# Mutational analysis of a nanobody designed against a Pseudomonadota dehydratase

The starting design was a 120-residue nanobody modelled against the helices and adjoining loops of a Pseudomonadota dehydratase. All structures and binding outcomes described here were predicted by computation, and none came from an assay.

Target sequence: MQFVIDPAHPCLPGHFPGHPIVPGVVLLDRVVEAIEADAGPLHGVRLPQVKFLQPLHPGEVARIELDGAAPRWRFRVMRDDVLLASGDVVAGGAP

Starting nanobody: QVQLQESGGGLVQPGGSLRLSCAASGSISSILLMGWYRQAPGKQREQVATIIDDGSTYYADSVKGRFTISRDNAKNTVYLQMNSLKPEDTAVYYCNAFYRDGDDQLQKSWGQGTQVTVSS

Co-folded model of the target and the binder:
Amino acid sequence: MQFVIDPAHPCLPGHFPGHPIVPGVVLLDRVVEAIEADAGPLHGVRLPQVKFLQPLHPGEVARIELDGAAPRWRFRVMRDDVLLASGDVVAGGAP
Amino acid sequence: QVQLQESGGGLVQPGGSLRLSCAASGSISSILLMGWYRQAPGKQREQVATIIDDGSTYYADSVKGRFTISRDNAKNTVYLQMNSLKPEDTAVYYCNAFYRDGDDQLQKSWGQGTQVTVSS
């Protein structure tokens, strides 16, 4: 799945003048959305071991790569060949 | 063990208004994002409105200017004020949250949904 965060998106505060950064939780929300598009609705997930390695700027194309299947996926968020974020998504009820 | 409970759905005529509420309860250390998705019959679920912990909001183009998301941090509650409702807004509306629970584990949860029907 690919996505772009619109530079005019209201959840992009300009904390870096001239170089706004997409908040990490927005990236994770897109990851969970990509899983549900393929695997169907989830009632709750945990995300252990999330790492944010490089920033995503608005207007850049990001790609979500998923491995695994219910109840456990691994994800990588990529810009071209650059790893931006990675982690696991684990489906299930409350722990 | 966090639960999200939606309320405020119902039947309304076109042009009318509804206010949805969603309360998060359970062992929560912080809430990073809350928002609303909707799913109409025969369609894929779509994002409607989102508010993150710095107060920034996002709206789908189809609801901009008509819907307003807000949050009461003291109550762990998010609201969706829906004005100028159209038949196209008919859907089940699901609350969702990204949060860290009492063990600092990052999670995302959904509520069971509340029906909104806009019909003359």
């Amino acid at each position: 799945m690919q996505f772009v965060i619109d530079p005019a998106h209201p959840c992009l505060p300009g904390h870096f003048p001239g170089h706004p950064i997409v908040p990490g939780v927005v990236l994770l929300d897109r990851v969970v959305e990509a899983i549900e598009a393929d695997a169907g609705p989830l009632h709750g997930v945990r995300l252990p071991q999330v790492k944010f390695l490089q920033p995503l700027h608005p207007g850049e194309v990001a790609r979500i790569e998923l491995d695994g299947a219910a109840p456990r996926w691994r994800f990588r968020v990529m810009r071209d060949d650059v790893l931006l974020a990675s982690g696991d998504v684990v489906a299930g009820g409350a722990p | 063990q966090v639960q999200l409970q939606e309320s405020g759905g119902g039947l309304v005529q076109p042009g009318g208004s509804l206010r949805l509420s969603c309360a998060a309860s359970g062992s929560i250390s912080s809430i990073l994002l809350m928002g609303w998705y909707r799913q109409a019959p025969g369609k894929q679920r779509e994002q409607v409105a989102t508010i993150i912990d710095d107060g920034s909001t996002y709206y789908a183009d189809s609801v901009k200017g008509r819907f307003t998301i807000s949050r009461d941090n003291a109550k762990n509650t998010v609201y969706l004020q829906m004005n100028s409702l159209k038949p196209e807004d008919t859907a089940v509306y699901y609350c969702n949250a990204f949060y860290r629970d009492g063990d600092d584990q990052l999670q995302k949860s959904w509520g069971q949904g509340t029906q909104v029907t806009v019909s003359s």

Numbering is sequential along each chain and follows no antibody scheme. The nanobody's CDR3 lay along the target's Val45–Leu47 loop, forming backbone hydrogen bonds, while its Phe98 rested against the neighbouring helix. CDR1 touched target Val25, and CDR2 reached target His9, Cys11 and Pro23. From the framework, Tyr37 hydrogen-bonded to target Asp29, Arg45 paired with target Glu36, and Trp110 lay against target Val32, Glu36, Leu42 and His43.

Each round mutated the best nanobody so far, called the parent, and was judged against it.

## Round 1: Phe98Trp

Phe98, in CDR3, contacted target Val25, Leu28, Asp29 and Leu47. Replacing it with tryptophan was expected to reduce affinity sharply. The indole reached target Val32 and hydrogen-bonded to Asp29, but the nanobody's Tyr37 lost its bond to Asp29, and its Lys108 and Trp110 lost Val32. The larger ring probably crowded its neighbours.

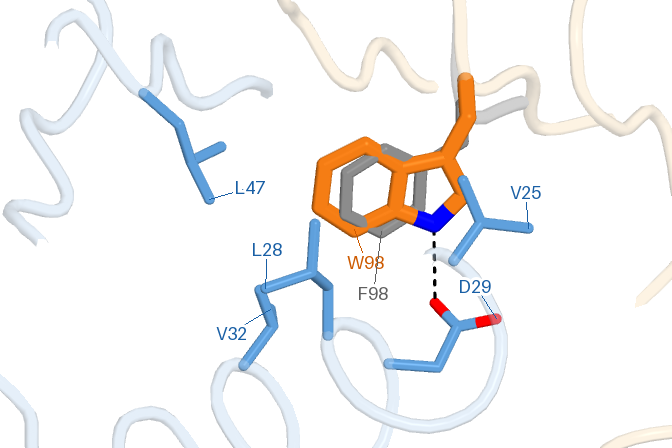
Phe98Trp beside target Val25, Leu28, Asp29, Val32 and Leu47, with the old side chain gray, the new one orange and target residues blue. Here and below, any dashes link polar atoms that lie close in one sampled model; a bond that most other predictions lack is treated as absent in the text.

## Round 2: Lys108Tyr

Lys108, in CDR3, formed a salt bridge with target Asp29, touched Val32 and made a backbone hydrogen bond with Val45. With tyrosine there, the nanobody was far less likely to bind, by the model. No reliable placement emerged, perhaps because the long, rigid ring did not fit between the target's helix and loop.

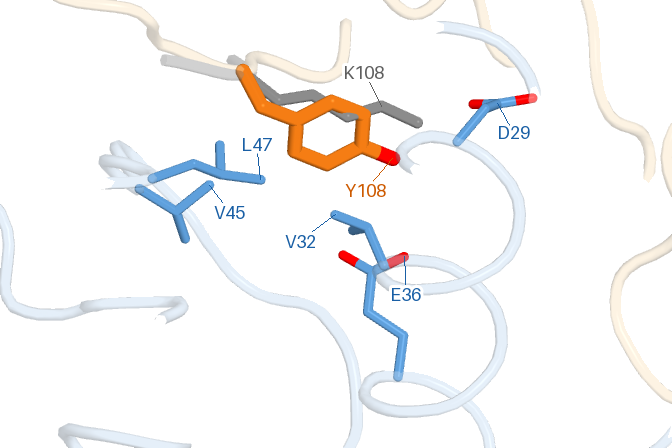
Lys108Tyr with target Asp29, Val32, Glu36 and Val45.

## Round 3: Thr57Ile and Gln107Arg

Thr57, in CDR2, grazed target Pro10 and Cys11, while Gln107, in CDR3, lay against target Arg46. The modelled interface deteriorated greatly. Ile57 remained peripheral, Arg107 brought a positive charge beside Arg46, and the nanobody's Trp110 lost target Val32 and Leu42. Repulsion is plausible, although neither mutation was tested alone.

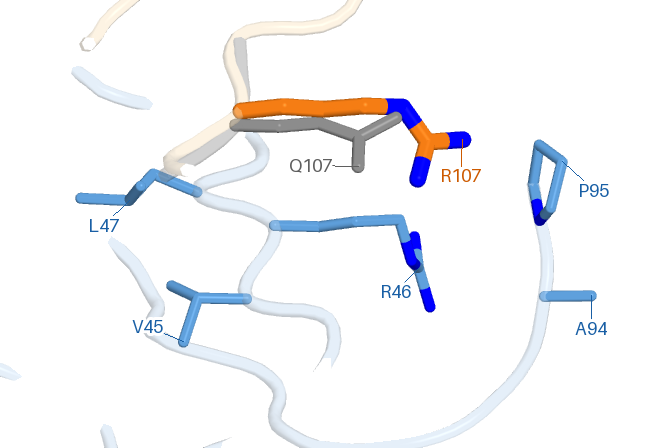
Gln107Arg with target Val45, Arg46 and Leu47.

## Round 4: Leu33Phe and Tyr58Arg

Leu33, in CDR1, touched target Val25, and Tyr58, in CDR2, touched target His9. The double mutant was expected to be a weaker binder. Phe33 added contact with target Asp29, and Arg58 hydrogen-bonded to His9 but approached target Arg30. These like charges may have outweighed the gains, though Phe33 could also have contributed.

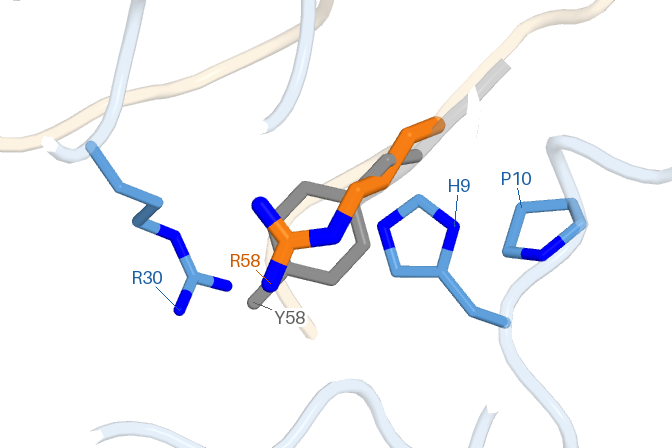
Tyr58Arg with target His9, Pro10 and Arg30.

## Round 5: Thr57Ile and Phe98Trp

This round combined mutations at Thr57, on the interface's edge, and Phe98, against the target helix and Leu47. Predicted affinity fell steeply. Ile57 made a backbone hydrogen bond with target Cys11, but Trp98 again bonded to target Asp29 while the nanobody's Tyr37 and Trp110 lost contacts. Round 1 suggests that tryptophan alone could explain the decline.

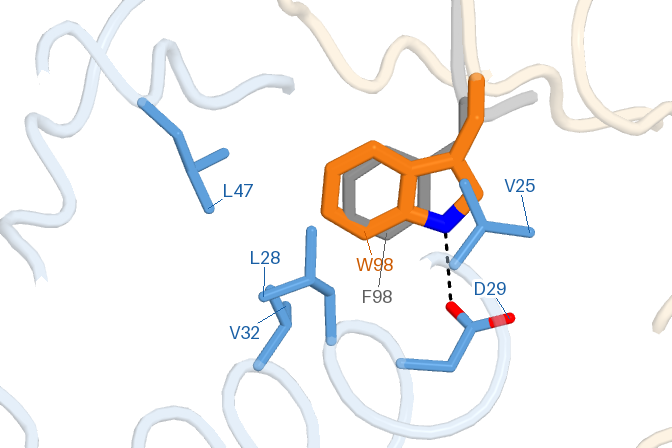
Phe98Trp with target Val25, Leu28, Asp29, Val32 and Leu47.

## Round 6: Ile52Val and Gln107Phe

Ile52, in CDR2, rested on target Pro23, and Gln107 on target Arg46. The modelled interface improved, and this variant became the parent.

Both new residues kept those partners, but the nanobody shifted. Its Leu33 gained target Val26 and its Arg45 paired with target Glu33, while its Lys108 lost the salt bridge to target Asp29. An aromatic face can associate favourably with arginine, which may have suited Phe107, but the two mutations' contributions could not be separated.

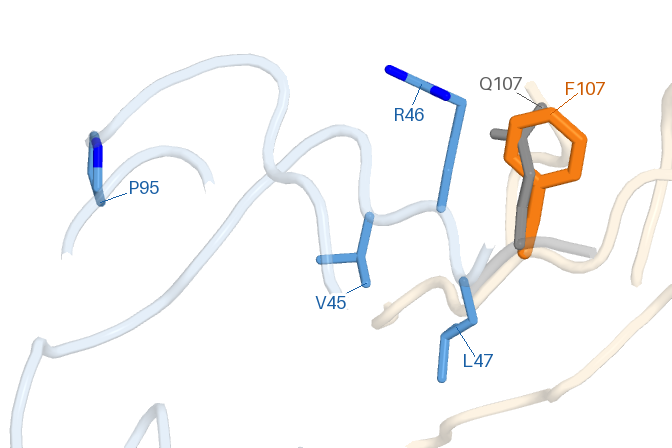
Gln107Phe with target Val45, Arg46 and Leu47.

## Round 7: Val52Ser and Tyr59Ala

Within CDR2, Val52 touched target Pro23, whereas Tyr59 had no persistent partner. Together the mutations were expected to reduce affinity. Neither new residue held a contact, and the nanobody shifted, gaining polar bonds to target Asp29 and Glu33 but losing Val26. Serine may have been too small and polar to cover Pro23, or Tyr59 may have supported the nanobody's own structure.

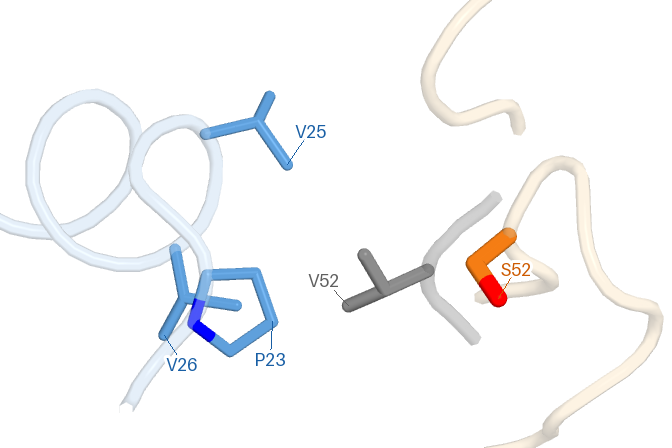
Val52Ser with target Pro23, Val25 and Val26.

## Round 8: Tyr58Glu and Lys108Arg

In the new parent, Tyr58 lay against target Ile5 and Val26, and Lys108 against target Val32 and Val45. Expected affinity was essentially unchanged, so the parent was kept. Glu58 paired with target Arg30, while Arg108 paired with target Glu36 and bonded to the Leu42 backbone. These gains may have been offset by the lost hydrophobic contacts with Ile5, Val26 and Val32.

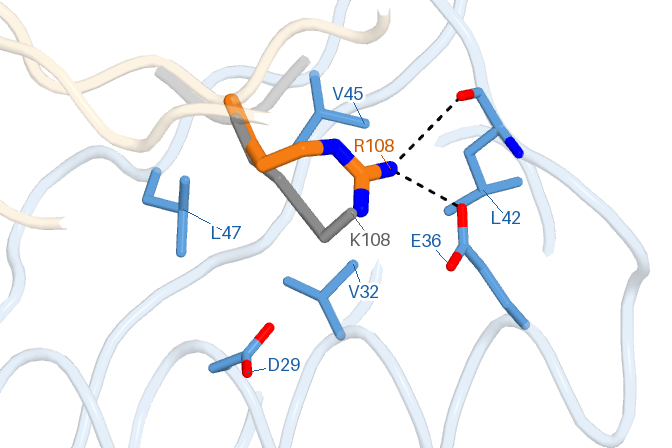
Lys108Arg with target Val32, Glu36, Leu42 and Val45.

## Round 9: Lys108His

Lys108, still touching target Val32 and backbone-bonded to Val45, was changed to histidine. By the model, this nanobody was more likely to bind, and it became the parent.

His108 preserved those contacts, while the nanobody's Arg45 lost its salt bridges to target Glu33 and Glu36, so the contacts alone did not explain the gain. A compact, largely neutral ring may suit the space beside the two valines better than flexible lysine or bulkier tyrosine.

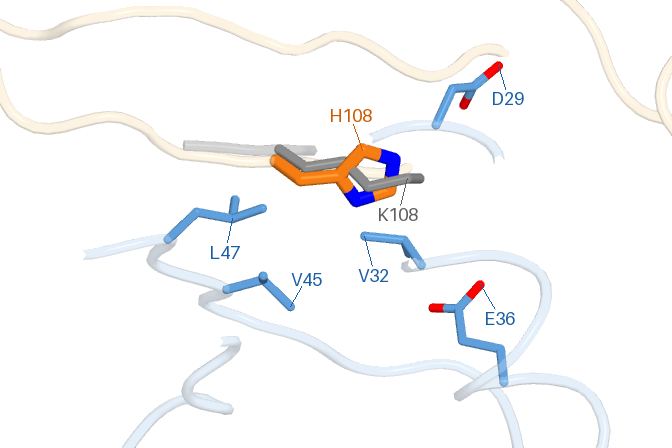
Lys108His with target Asp29, Val32, Glu36 and Val45.

## Round 10: Leu106Glu

Leu106, in CDR3, met target Leu47 through both its side chain and a backbone hydrogen bond. The glutamate variant was expected to be a much weaker binder, and the model could not place it with confidence. Burying a carboxylate against this hydrophobic surface was probably too costly.

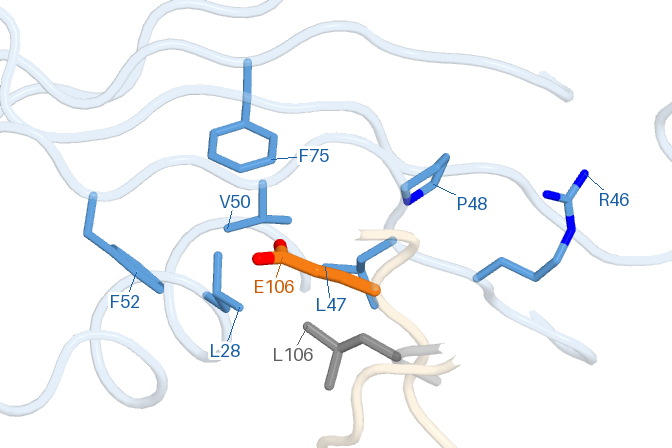
Leu106Glu, laid onto the earlier design's pose, with target Leu28, Leu47, Val50 and Phe52.

## Round 11: Phe98Leu and Leu106Ile

Phe98 now spanned target Val25, Leu28, Asp29, Val32 and Leu47, sharing the last with Leu106. The modelled interface deteriorated markedly. Ile106 retained both interactions with Leu47, whereas Leu98 reached neither Val32 nor Leu47. Underfilling at position 98 seems the likelier cause, though it was not isolated.

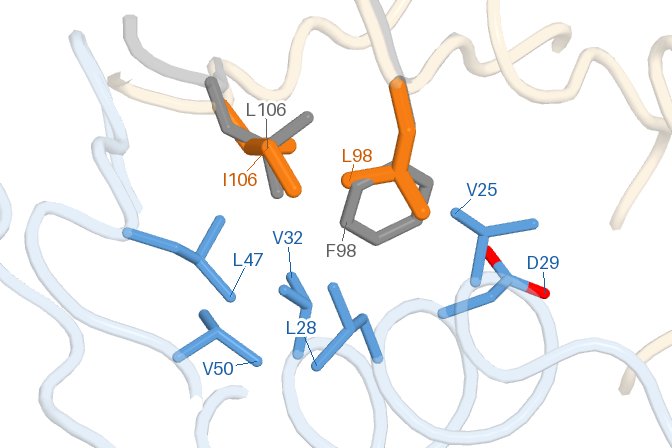
Phe98Leu and Leu106Ile with target Val25, Leu28, Val32 and Leu47.

## Round 12: Leu106Val and Phe107Tyr

Leu106 and Phe107 lay against target Leu47 and Arg46, respectively. The variant was about as likely to bind as the parent, by the model, and was not adopted. Val106 kept the backbone bond and added target Leu28, Tyr107 stayed on Arg46, and the nanobody's His108 lost target Val32. Preserving hydrophobic and aromatic character apparently sufficed.

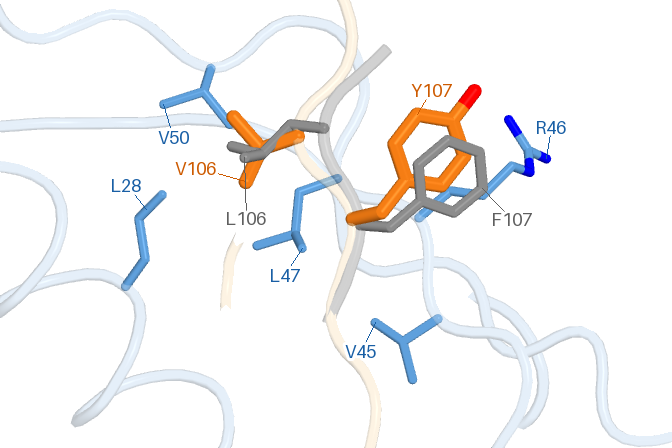
Leu106Val and Phe107Tyr with target Leu28, Arg46 and Leu47.

## Round 13: Phe98Leu and Phe107His

Two CDR3 rings were replaced: Phe98, between the target helix and Leu47, and Phe107, on target Arg46. A large loss of affinity was predicted. The nanobody shifted, Leu98 retained only target Leu28, and His107 found no lasting partner. Both smaller side chains may have covered too little surface.

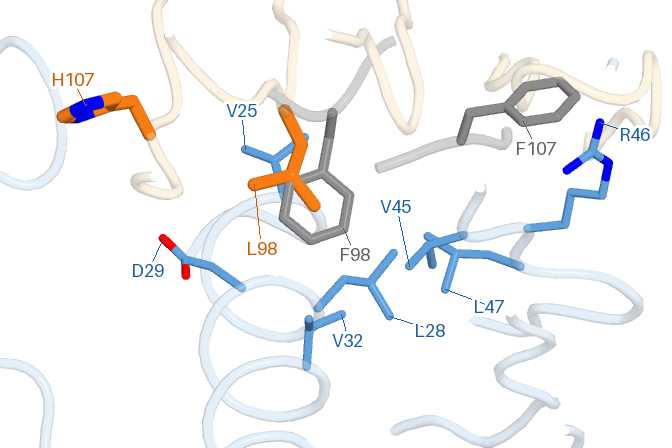
Phe98Leu and Phe107His with target Val25, Leu28, Arg46 and Leu47.

## Round 14: Ser56Tyr and Phe98Trp

Ser56, in CDR2, brushed target Ala8, His15 and Pro23, while Phe98 sat against the target helix. The resulting design was far less likely to bind, by the model. Tyr56 settled against target Pro23 and Val26, but Trp98 lost target Val25, and the nanobody's Tyr58 lost target Ile5 and Ala8. Tryptophan probably fitted poorly again, leaving the effect of Tyr56 unresolved.

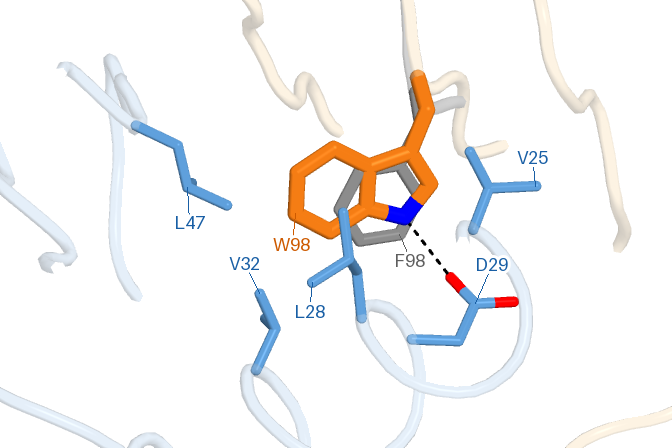
Phe98Trp with target Val25, Leu28, Asp29, Val32 and Leu47.

## Round 15: Val52Phe

Val52, in contact with target Pro23, was enlarged to phenylalanine. The mutation was expected to reduce affinity severely. No dependable binding arrangement was found, suggesting that a site which accommodated valine and isoleucine lacked room for a phenyl ring.

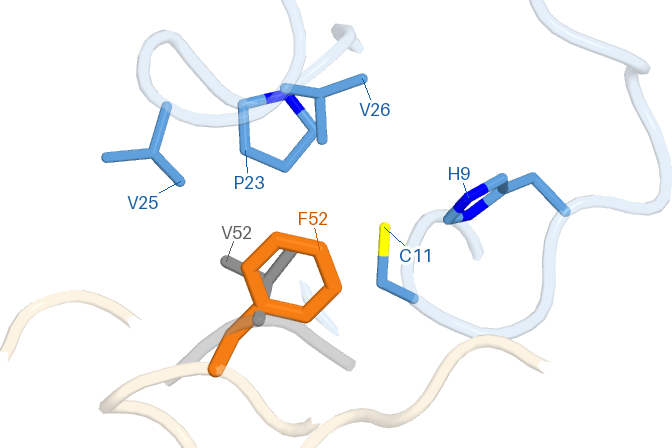
Val52Phe with target Cys11, Pro23, Val25 and Val26.

## Round 16: Asp54Ser

Asp54, in CDR2, only skimmed target Pro13 and Pro23. With serine, the modelled interface was no better or worse to any clear degree, and the parent stood. Ser54 had no persistent partner, and the nanobody's Val52 lost contact with Pro23. Position 54 appeared to contribute little.

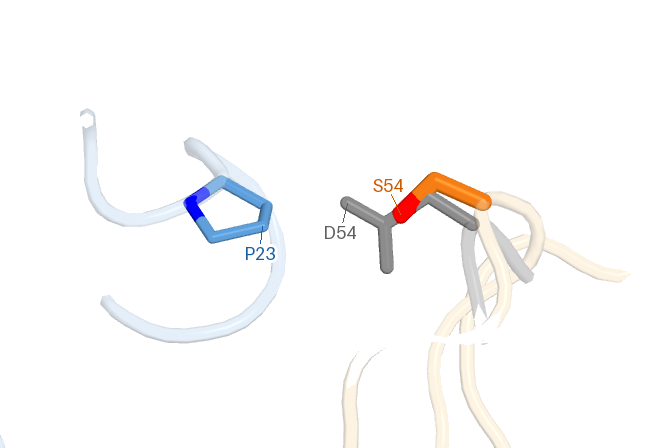
Asp54Ser with target Pro23.

## The final design and the target's preferences

The best design came from round 9 and carried Ile52Val, Gln107Phe and Lys108His. Its interface was modelled with confidence, and it was expected to be a much stronger binder than the starting nanobody.

Final nanobody: QVQLQESGGGLVQPGGSLRLSCAASGSISSILLMGWYRQAPGKQREQVATIVDDGSTYYADSVKGRFTISRDNAKNTVYLQMNSLKPEDTAVYYCNAFYRDGDDQLFHSWGQGTQVTVSS

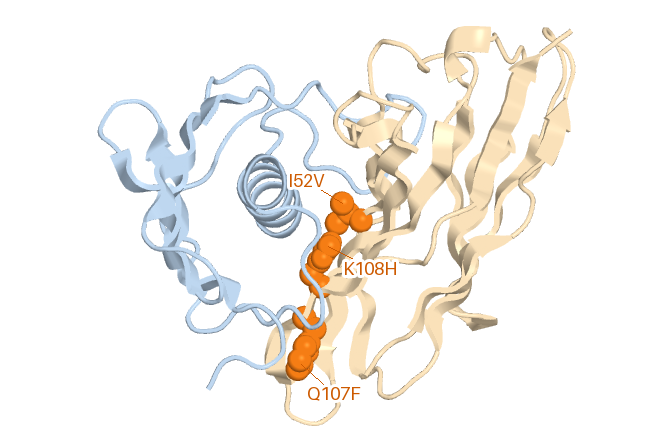
The final complex, with the target pale blue, the nanobody pale orange and side chains that differ from the start as orange spheres.

The predictions favoured a closely fitted, largely hydrophobic interface centred on CDR3. Nanobody position 98 suited phenylalanine, bridging the target helix and Leu47. Positions 106 and 108 made backbone bonds to the target loop, the former with an aliphatic side chain against Leu47 and the latter, preferably histidine, against Val32 and Val45. The best-performing designs placed phenylalanine or tyrosine at 107, against target Arg46, and valine at 52, near target Pro23. Around this core, the nanobody's Leu32, Leu33 and Tyr58 covered hydrophobic surface, while its Tyr37 and Asn96 hydrogen-bonded to target Asp29.

The predictions disfavoured tryptophan at 98, tyrosine at 108, phenylalanine at 52 and glutamate at 106. Paired mutations argued more tentatively against leucine at 98, serine at 52, histidine at 107, and arginine facing target Arg30 or Arg46. Overall, the model favoured side chains of fitting size and polarity over added salt bridges or hydrogen bonds.